The starting design is an 88-residue helical minibinder that lays its third and fourth helices against a mostly helical face of its target, the arsenate reductase ArsC from an unclassified Campylobacter.

Target sequence: MKVAFICVHNSCRSQIAEALAKSKRLNNIEFYSAGTSLKPINPKAIRYLKSEFNIDISKEKSKLIDSLADIDYVITMGCNVECPSLKHNIARYDFGIADPSDYSKKDFIKTIYEIDKKIDEFLKNIGVLDEK

Starting design: SKESAKKAFKRAMKRLLRFIKKEKGLKKKQKKKLKKLEKKVKKGEYTIRVANKIIDLAFDVSKDFEKELKKLRKAQAKARDYRYKELQ

Predicted complex (target, then binder):
């Protein structure tokens, strides 16, 4: 089972989501992230994933959607990202997370925790995690 | 309640540490990491960051702690929800 987190640049929200999902160390499920364009990884994402979760994404690079294959679930981090190269029979979800790039430290960290909660809710909804 | 979730988180972290400690053949670096993490938990450092360090050590030891890991991950999810509320 393969899950891809998508945002425009793959530099912040989707990178955070991929890292949080991978950190759960779940069997029989793989996590990826990509974007419709490329940008350097957001320094706040690097800093606060390390400080709050002990997760290091400093060596990650943004990737284009075209680099992904055989995806079962696509999760957009916020509205209206089109994924033309990942069409046909893919289950699609949206987390509806606003771009936190300009947020203060406190609000940026809150966004990371919101993403983590939405990942758990998604995983429960598809039967990967126990509901209770 | 917040206190109940915090106690469960503390217990789950301590339980996993005890299971790692019982492992035969821990390397010198692994024993050092274990002692540091035990000290952090004893000092009251019940954070998601510290829990993730304990989980990483459990996987580095390459033994079946699946029950203890599952309990810690569940307690960690509740701790996350309270951490989010604290940032309000």

On binder helix 3, I48, R49, N52 and K53 meet the target stretch from S51 to N54, while D56 and F59 meet target R25. On helix 4, R80, R83, Y84 and L87 gather around target Y113, and R73 reaches the backbone of target K24.

All structures and outcomes here come from prediction rather than measurement. Each trial makes one or two swaps in the best design so far, called the reference, and is judged against it.

## Trial 1: R83G

When R83G is introduced, the predicted complex with the target is far weaker. In the reference, R83 on helix 4 forms a salt bridge with target E52 and rests against target Y113. Glycine can do neither and tends to loosen helices, which may be why the variant has no reliable placement.

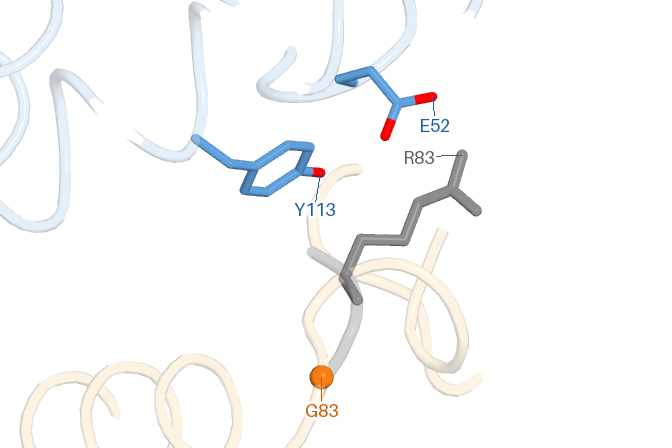
R83G laid onto the earlier pose, with the old side chain in gray, the new residue in orange, and target E52 and Y113 in blue. Throughout, dashed lines are the polar contacts of just the one model drawn; the text goes by what most predictions agree on, which may be fewer bonds.

## Trial 2: Q88Y

Q88Y greatly weakens predicted binding to the target. Q88, the binder's last residue, makes a backbone hydrogen bond to target K106, whereas the tyrosine variant cannot be docked with confidence. Tyrosine has the same backbone, so that bond alone does not explain the loss.

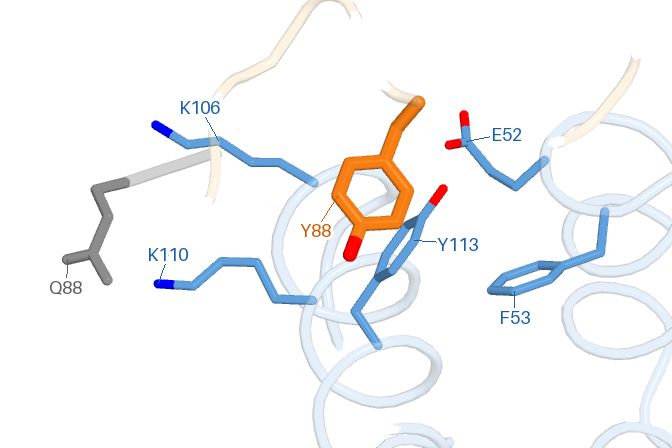
Q88Y laid onto the earlier pose, with target K106, K110 and Y113.

## Trial 3: K53R

The K53R variant is predicted to bind about as tightly as the reference. Lysine and arginine at this helix 3 position both lie against target N54, so one long, positive side chain seems to stand in for the other. The starting design remains the reference.

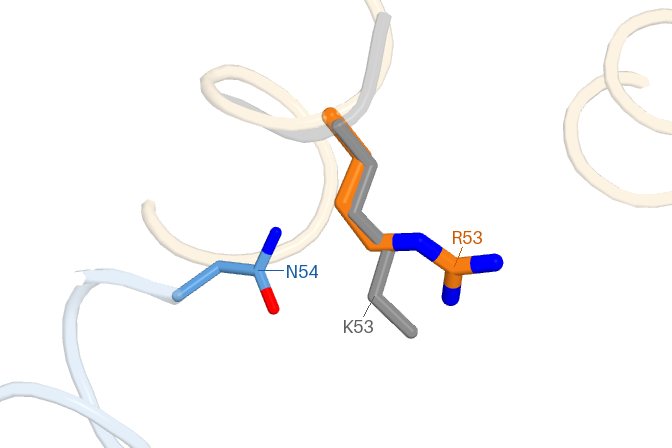
K53R beside target N54.

## Trial 4: R73K

In the R73K variant, the binder's modelled hold on the target is stronger. Lysine keeps the hydrogen bond from helix 4 to the backbone of target K24. Further along, binder Y84 gains contact with target E114. Binder R80 gains target F53 but gives up its contact with K117, its salt bridge with D120 and its hydrogen bond to the D116 backbone. The benefit may come from this resettling of the helix. R73K is carried forward.

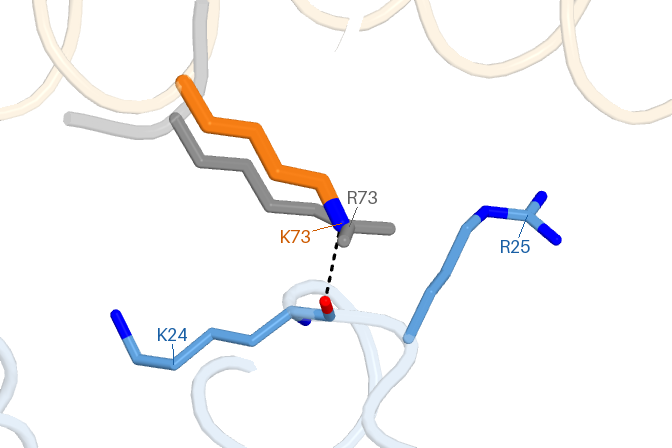
R73K with target K24 and R25.

## Trial 5: I48V

The I48V variant is predicted to bind the target worse. I48 on helix 3 touches two target rings, F53 and Y113. Valine, one carbon shorter, reaches only F53 and probably leaves this hydrophobic spot underfilled.

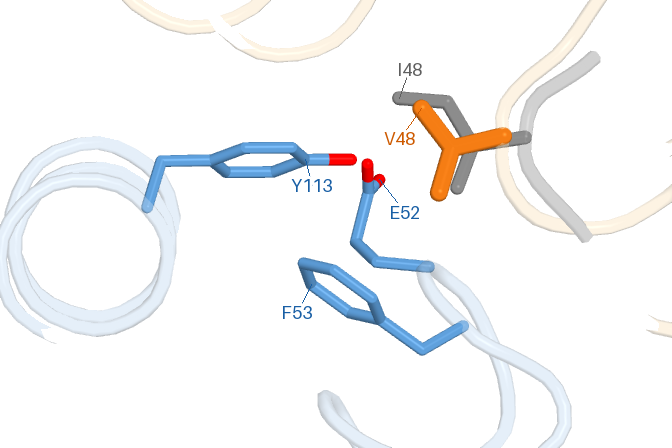
I48V with target E52, F53 and Y113.

## Trial 6: L87H

For the L87H variant, the computed strength of binding shrinks sharply. L87, near the end of helix 4, nestles among target K106, I109, K110 and Y113. These offer a largely nonpolar surface, counting the lysines' carbon chains. Polar histidine probably suits it poorly, and no dependable arrangement of the complex emerges.

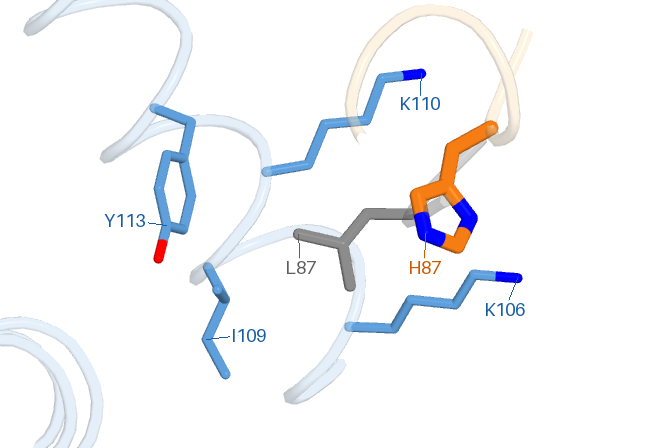
L87H laid onto the earlier pose, with target K106, I109, K110 and Y113.

## Trial 7: I48Y

When I48Y is introduced, the modelled complex is weaker. Tyrosine keeps both target F53 and Y113 and adds a hydrogen bond to target D116. Meanwhile binder R80 leaves F53 and returns to target K117 and D120. The larger ring may crowd its neighbours, so an added hydrogen bond need not mean a gain.

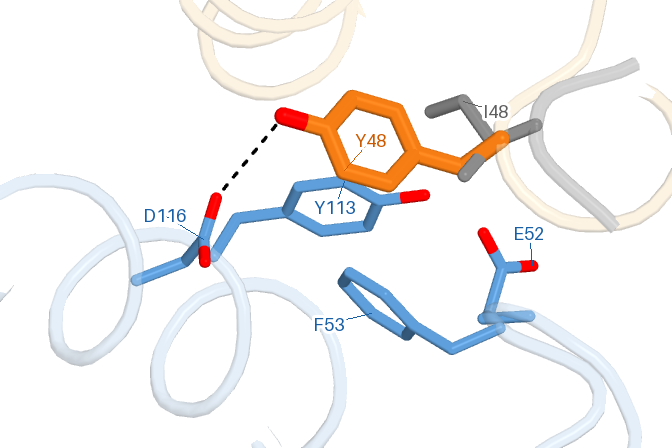
I48Y with target F53, Y113 and D116.

## Trial 8: R49E and Y84W

Together, R49E and Y84W greatly weaken predicted binding. In the reference, R49 on helix 3 lies against target S51 and N54 and shares a backbone hydrogen bond with target E52. Y84 on helix 4 contacts target K110, Y113 and E114. The variant has no trustworthy binding position, and this trial cannot separate the charge reversal from the larger ring.

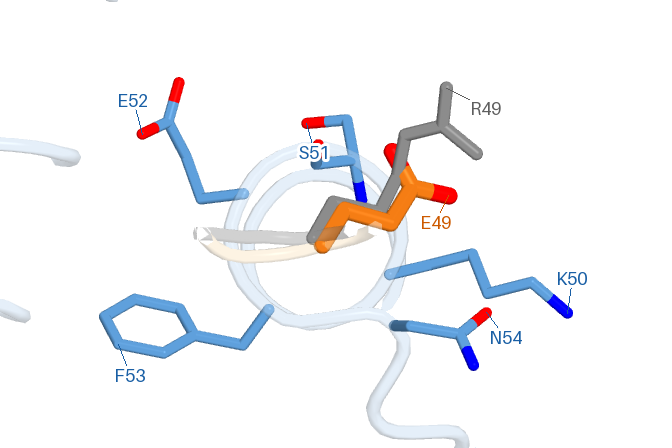
R49E laid onto the earlier pose, with target K50 through N54.

## Trial 9: L87Y

The L87Y variant is expected to bind far less tightly than the reference. Leucine's fit among target K106, I109, K110 and Y113 gives way to an uncertain placement. As histidine also fares badly, this site seems to prefer a compact aliphatic side chain to a ring with polar atoms.

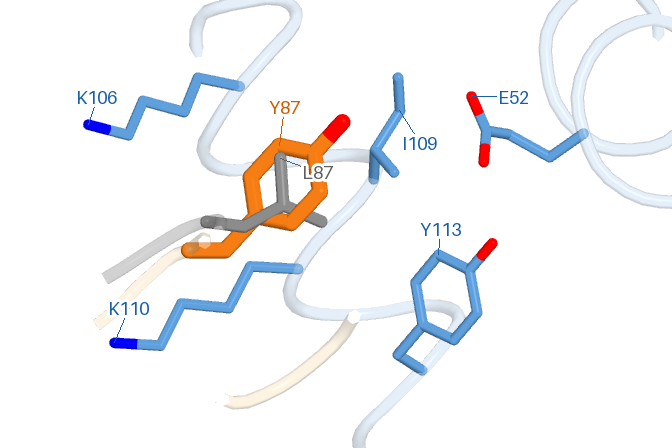
L87Y with target K106, I109, K110 and Y113.

## Trial 10: R49E

In the R49E variant, the binder's predicted hold is far weaker. The model no longer settles on a docking, so this swap is damaging enough without Y84W, whose own effect stays unknown. Glutamate is shorter than the arginine that lies along target S51 and N54, and nearby target E52 may repel it.

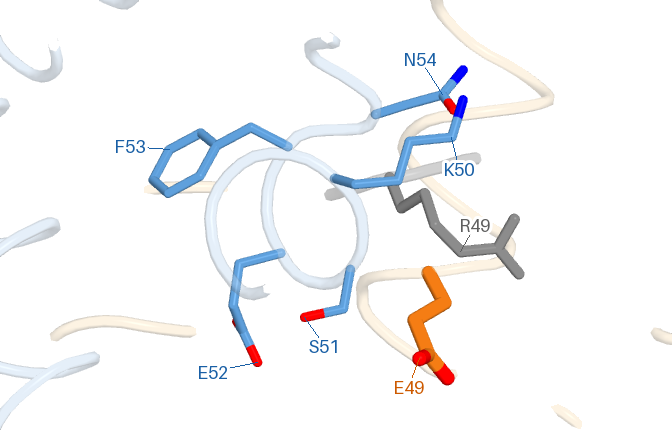
R49E with target S51, E52 and N54.

## Trial 11: D56N

The D56N variant binds the target worse in the prediction. The salt bridge from D56 on helix 3 to target R25 becomes a hydrogen bond, and a new contact between binder K74 and target K132 does not compensate. Asparagine has nearly the shape of aspartate, which points to the lost charge as the cause.

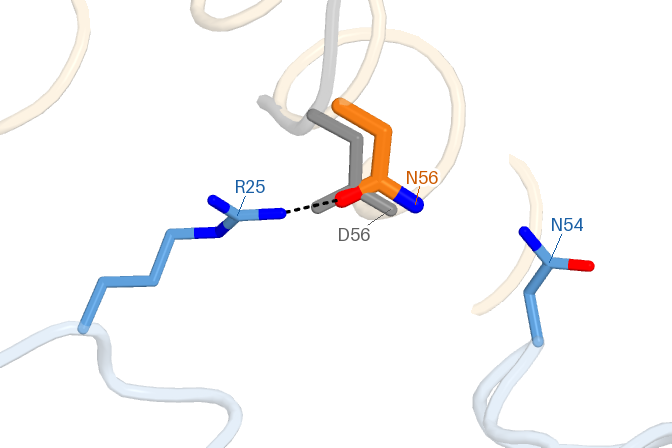
D56N with target R25 and N54.

## Trial 12: K53M

For the K53M variant, the predicted strength of binding grows. Methionine rests on target N54, as lysine and arginine do, so the contacts do not explain the gain. Possibly a long side chain serves better here without a positive charge. K53M joins R73K in the reference.

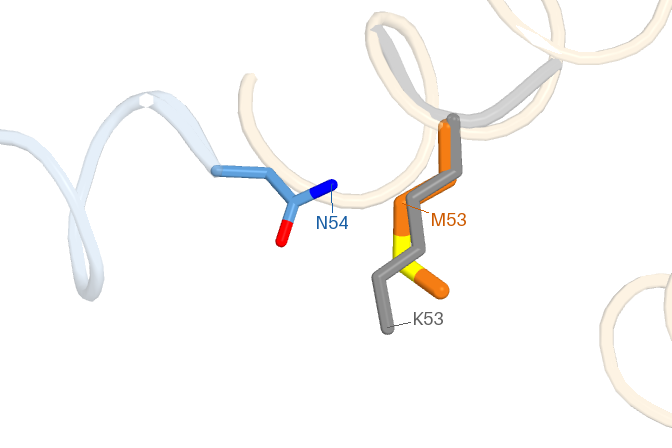
K53M beside target N54.

## Trial 13: E86R

When E86R is introduced, the computed complex is far weaker. E86 on helix 4 has no lasting contact with the target, yet the arginine variant cannot be placed reliably. Contacts offer no explanation, though the charge reversal might unsettle a helix already rich in positive residues.

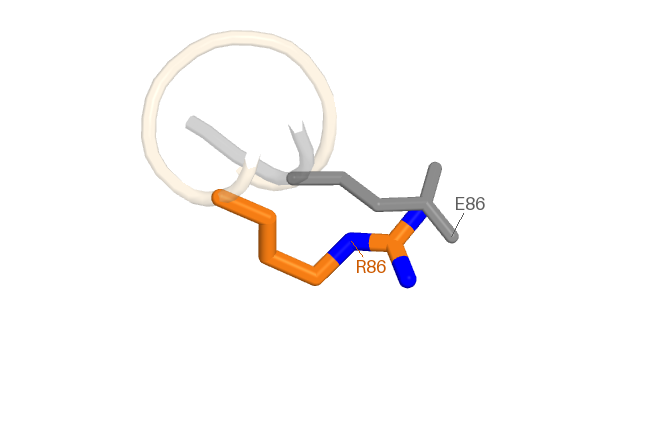
E86R laid onto the earlier pose, with no target residue close enough to draw.

## Trial 14: F59L and R80W

F59L with R80W severely weakens modelled binding. In the reference, F59 on helix 3 leans on target R25. R80 on helix 4, although close to the like charge of target K24, lies against target F53 and Y113 and forms a salt bridge with D116. The variant finds no convincing seat. Leucine removes a flat ring, and tryptophan trades a charge for bulk, so either or both could be responsible.

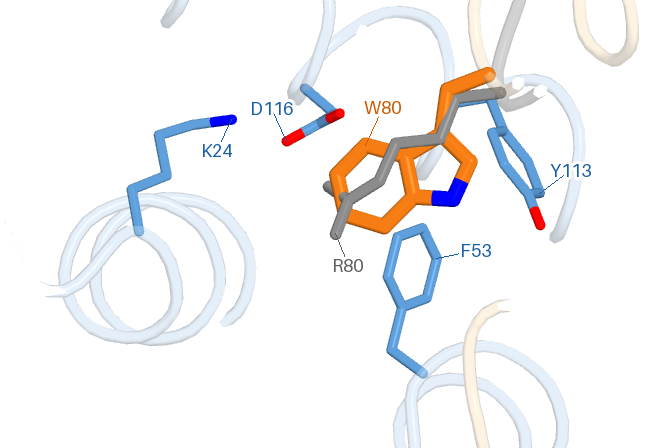
R80W with target K24, F53, Y113 and D116.

## Trial 15: D64G

The D64G variant is predicted to bind more tightly than the reference. Position 64 lies in the loop between helices 3 and 4, and neither residue makes steady contact with the target, so the cause is probably indirect. Glycine may ease the turn between the two binding helices. D64G is carried forward.

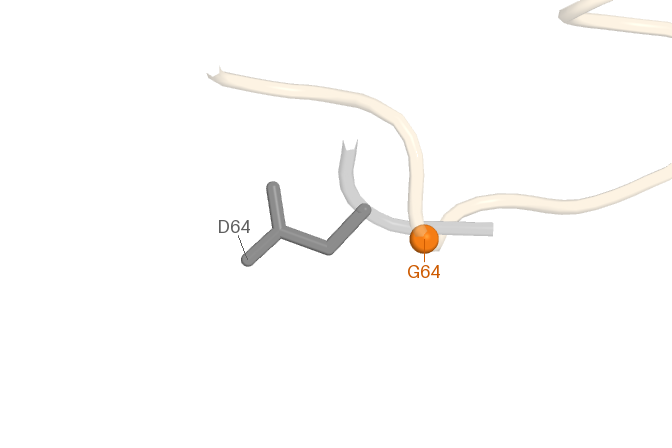
D64G, with no target residue close enough to draw.

## Trial 16: M53N and F59E

In the variant with M53N and F59E, the binder's computed hold is far weaker. Both helix 3 positions keep their partners and add polar bonds: N53 a hydrogen bond to target N54, and E59 a salt bridge with target R25. However, binder K73 loses its bond to the backbone of target K24. The new bonds may not repay the loss of nonpolar surface and the cost of shedding water, but neither swap can be singled out.

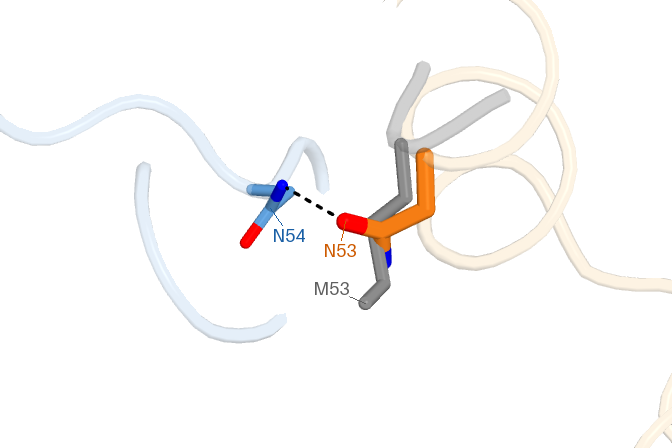
M53N beside target N54.

## Trial 17: Y84T

The Y84T variant is predicted to bind much worse. Tyrosine spans target K110, Y113 and E114, while with threonine the binder's position becomes uncertain. This short, branched side chain probably cannot cover the patch, and it is also less at home in a helix.

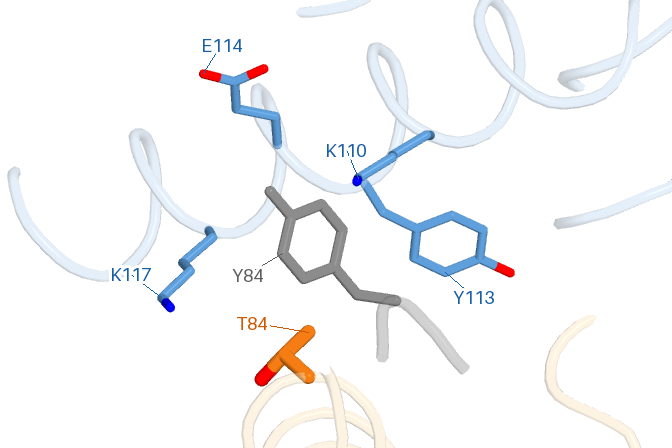
Y84T laid onto the earlier pose, with target K110, Y113 and E114.

## Trial 18: Y84H

For the Y84H variant, the modelled strength of binding shrinks, though less than with threonine. Histidine keeps target Y113 and E114 but loses K110. A smaller ring appears to do only part of tyrosine's job.

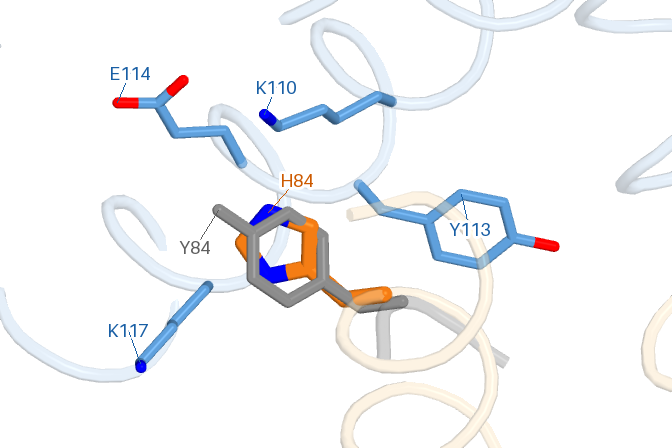
Y84H with target K110, Y113 and E114.

## Trial 19: F19E and F59Y

When F19E and F59Y are introduced, the predicted complex is tighter. Position 19 on helix 1 has no persistent target contact before or after. Y59 lies on target R25 as phenylalanine does, preserving a ring beside the arginine's positive charge. The contacts do not reveal which swap helps, or why, and both are kept.

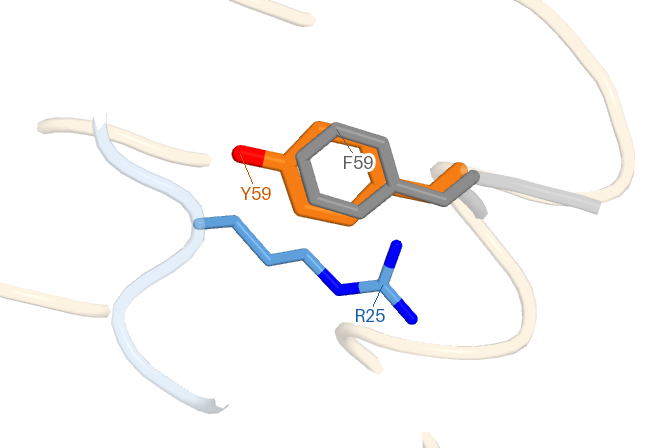
F59Y beside target R25.

## What the target wants

The best design overall carries F19E, K53M, F59Y, D64G and R73K. It is predicted to bind far better than the starting design, and its interface is modelled with confidence.

Final design: SKESAKKAFKRAMKRLLREIKKEKGLKKKQKKKLKKLEKKVKKGEYTIRVANMIIDLAYDVSKGFEKELKKLKKAQAKARDYRYKELQ

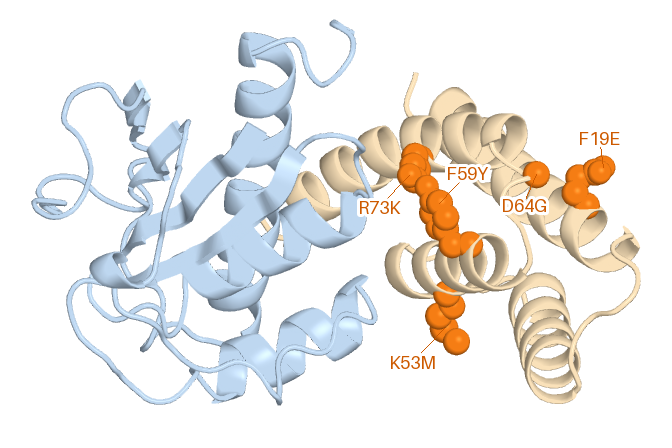
The whole final complex, with the target in pale blue, the binder in pale orange and the side chains that differ from the start as orange spheres.

The predictions favor close packing around target F53 and Y113. On the binder, that means isoleucine at 48 to reach both rings, tyrosine at 84 to span target K110 to E114, and leucine at 87 against target I109, K110 and Y113. Binder N52 also holds the backbone of target F53, though it is never varied.

Around this centre they favor matched charges: binder D56 with target R25, and binder R83 with target E52. Binder R80 pairs with target D116, but is never tested alone. Along helix 3, the favored design has arginine at 49, uncharged methionine at 53 and an aromatic ring at 59, the last supported only by paired swaps. Lysine is preferred to arginine at 73, and glycine to aspartate in the loop at 64.

The changes to avoid, on these predictions, are a smaller or much bulkier side chain at binder position 48, a smaller one at 84, polar rings at 87, tyrosine at 88, glycine at 83, loss of the charge at 56 and charge reversal at 49 or 86. Extra polar bonds do not guarantee better predicted binding, and positions that make no steady contact with the target can still move it either way.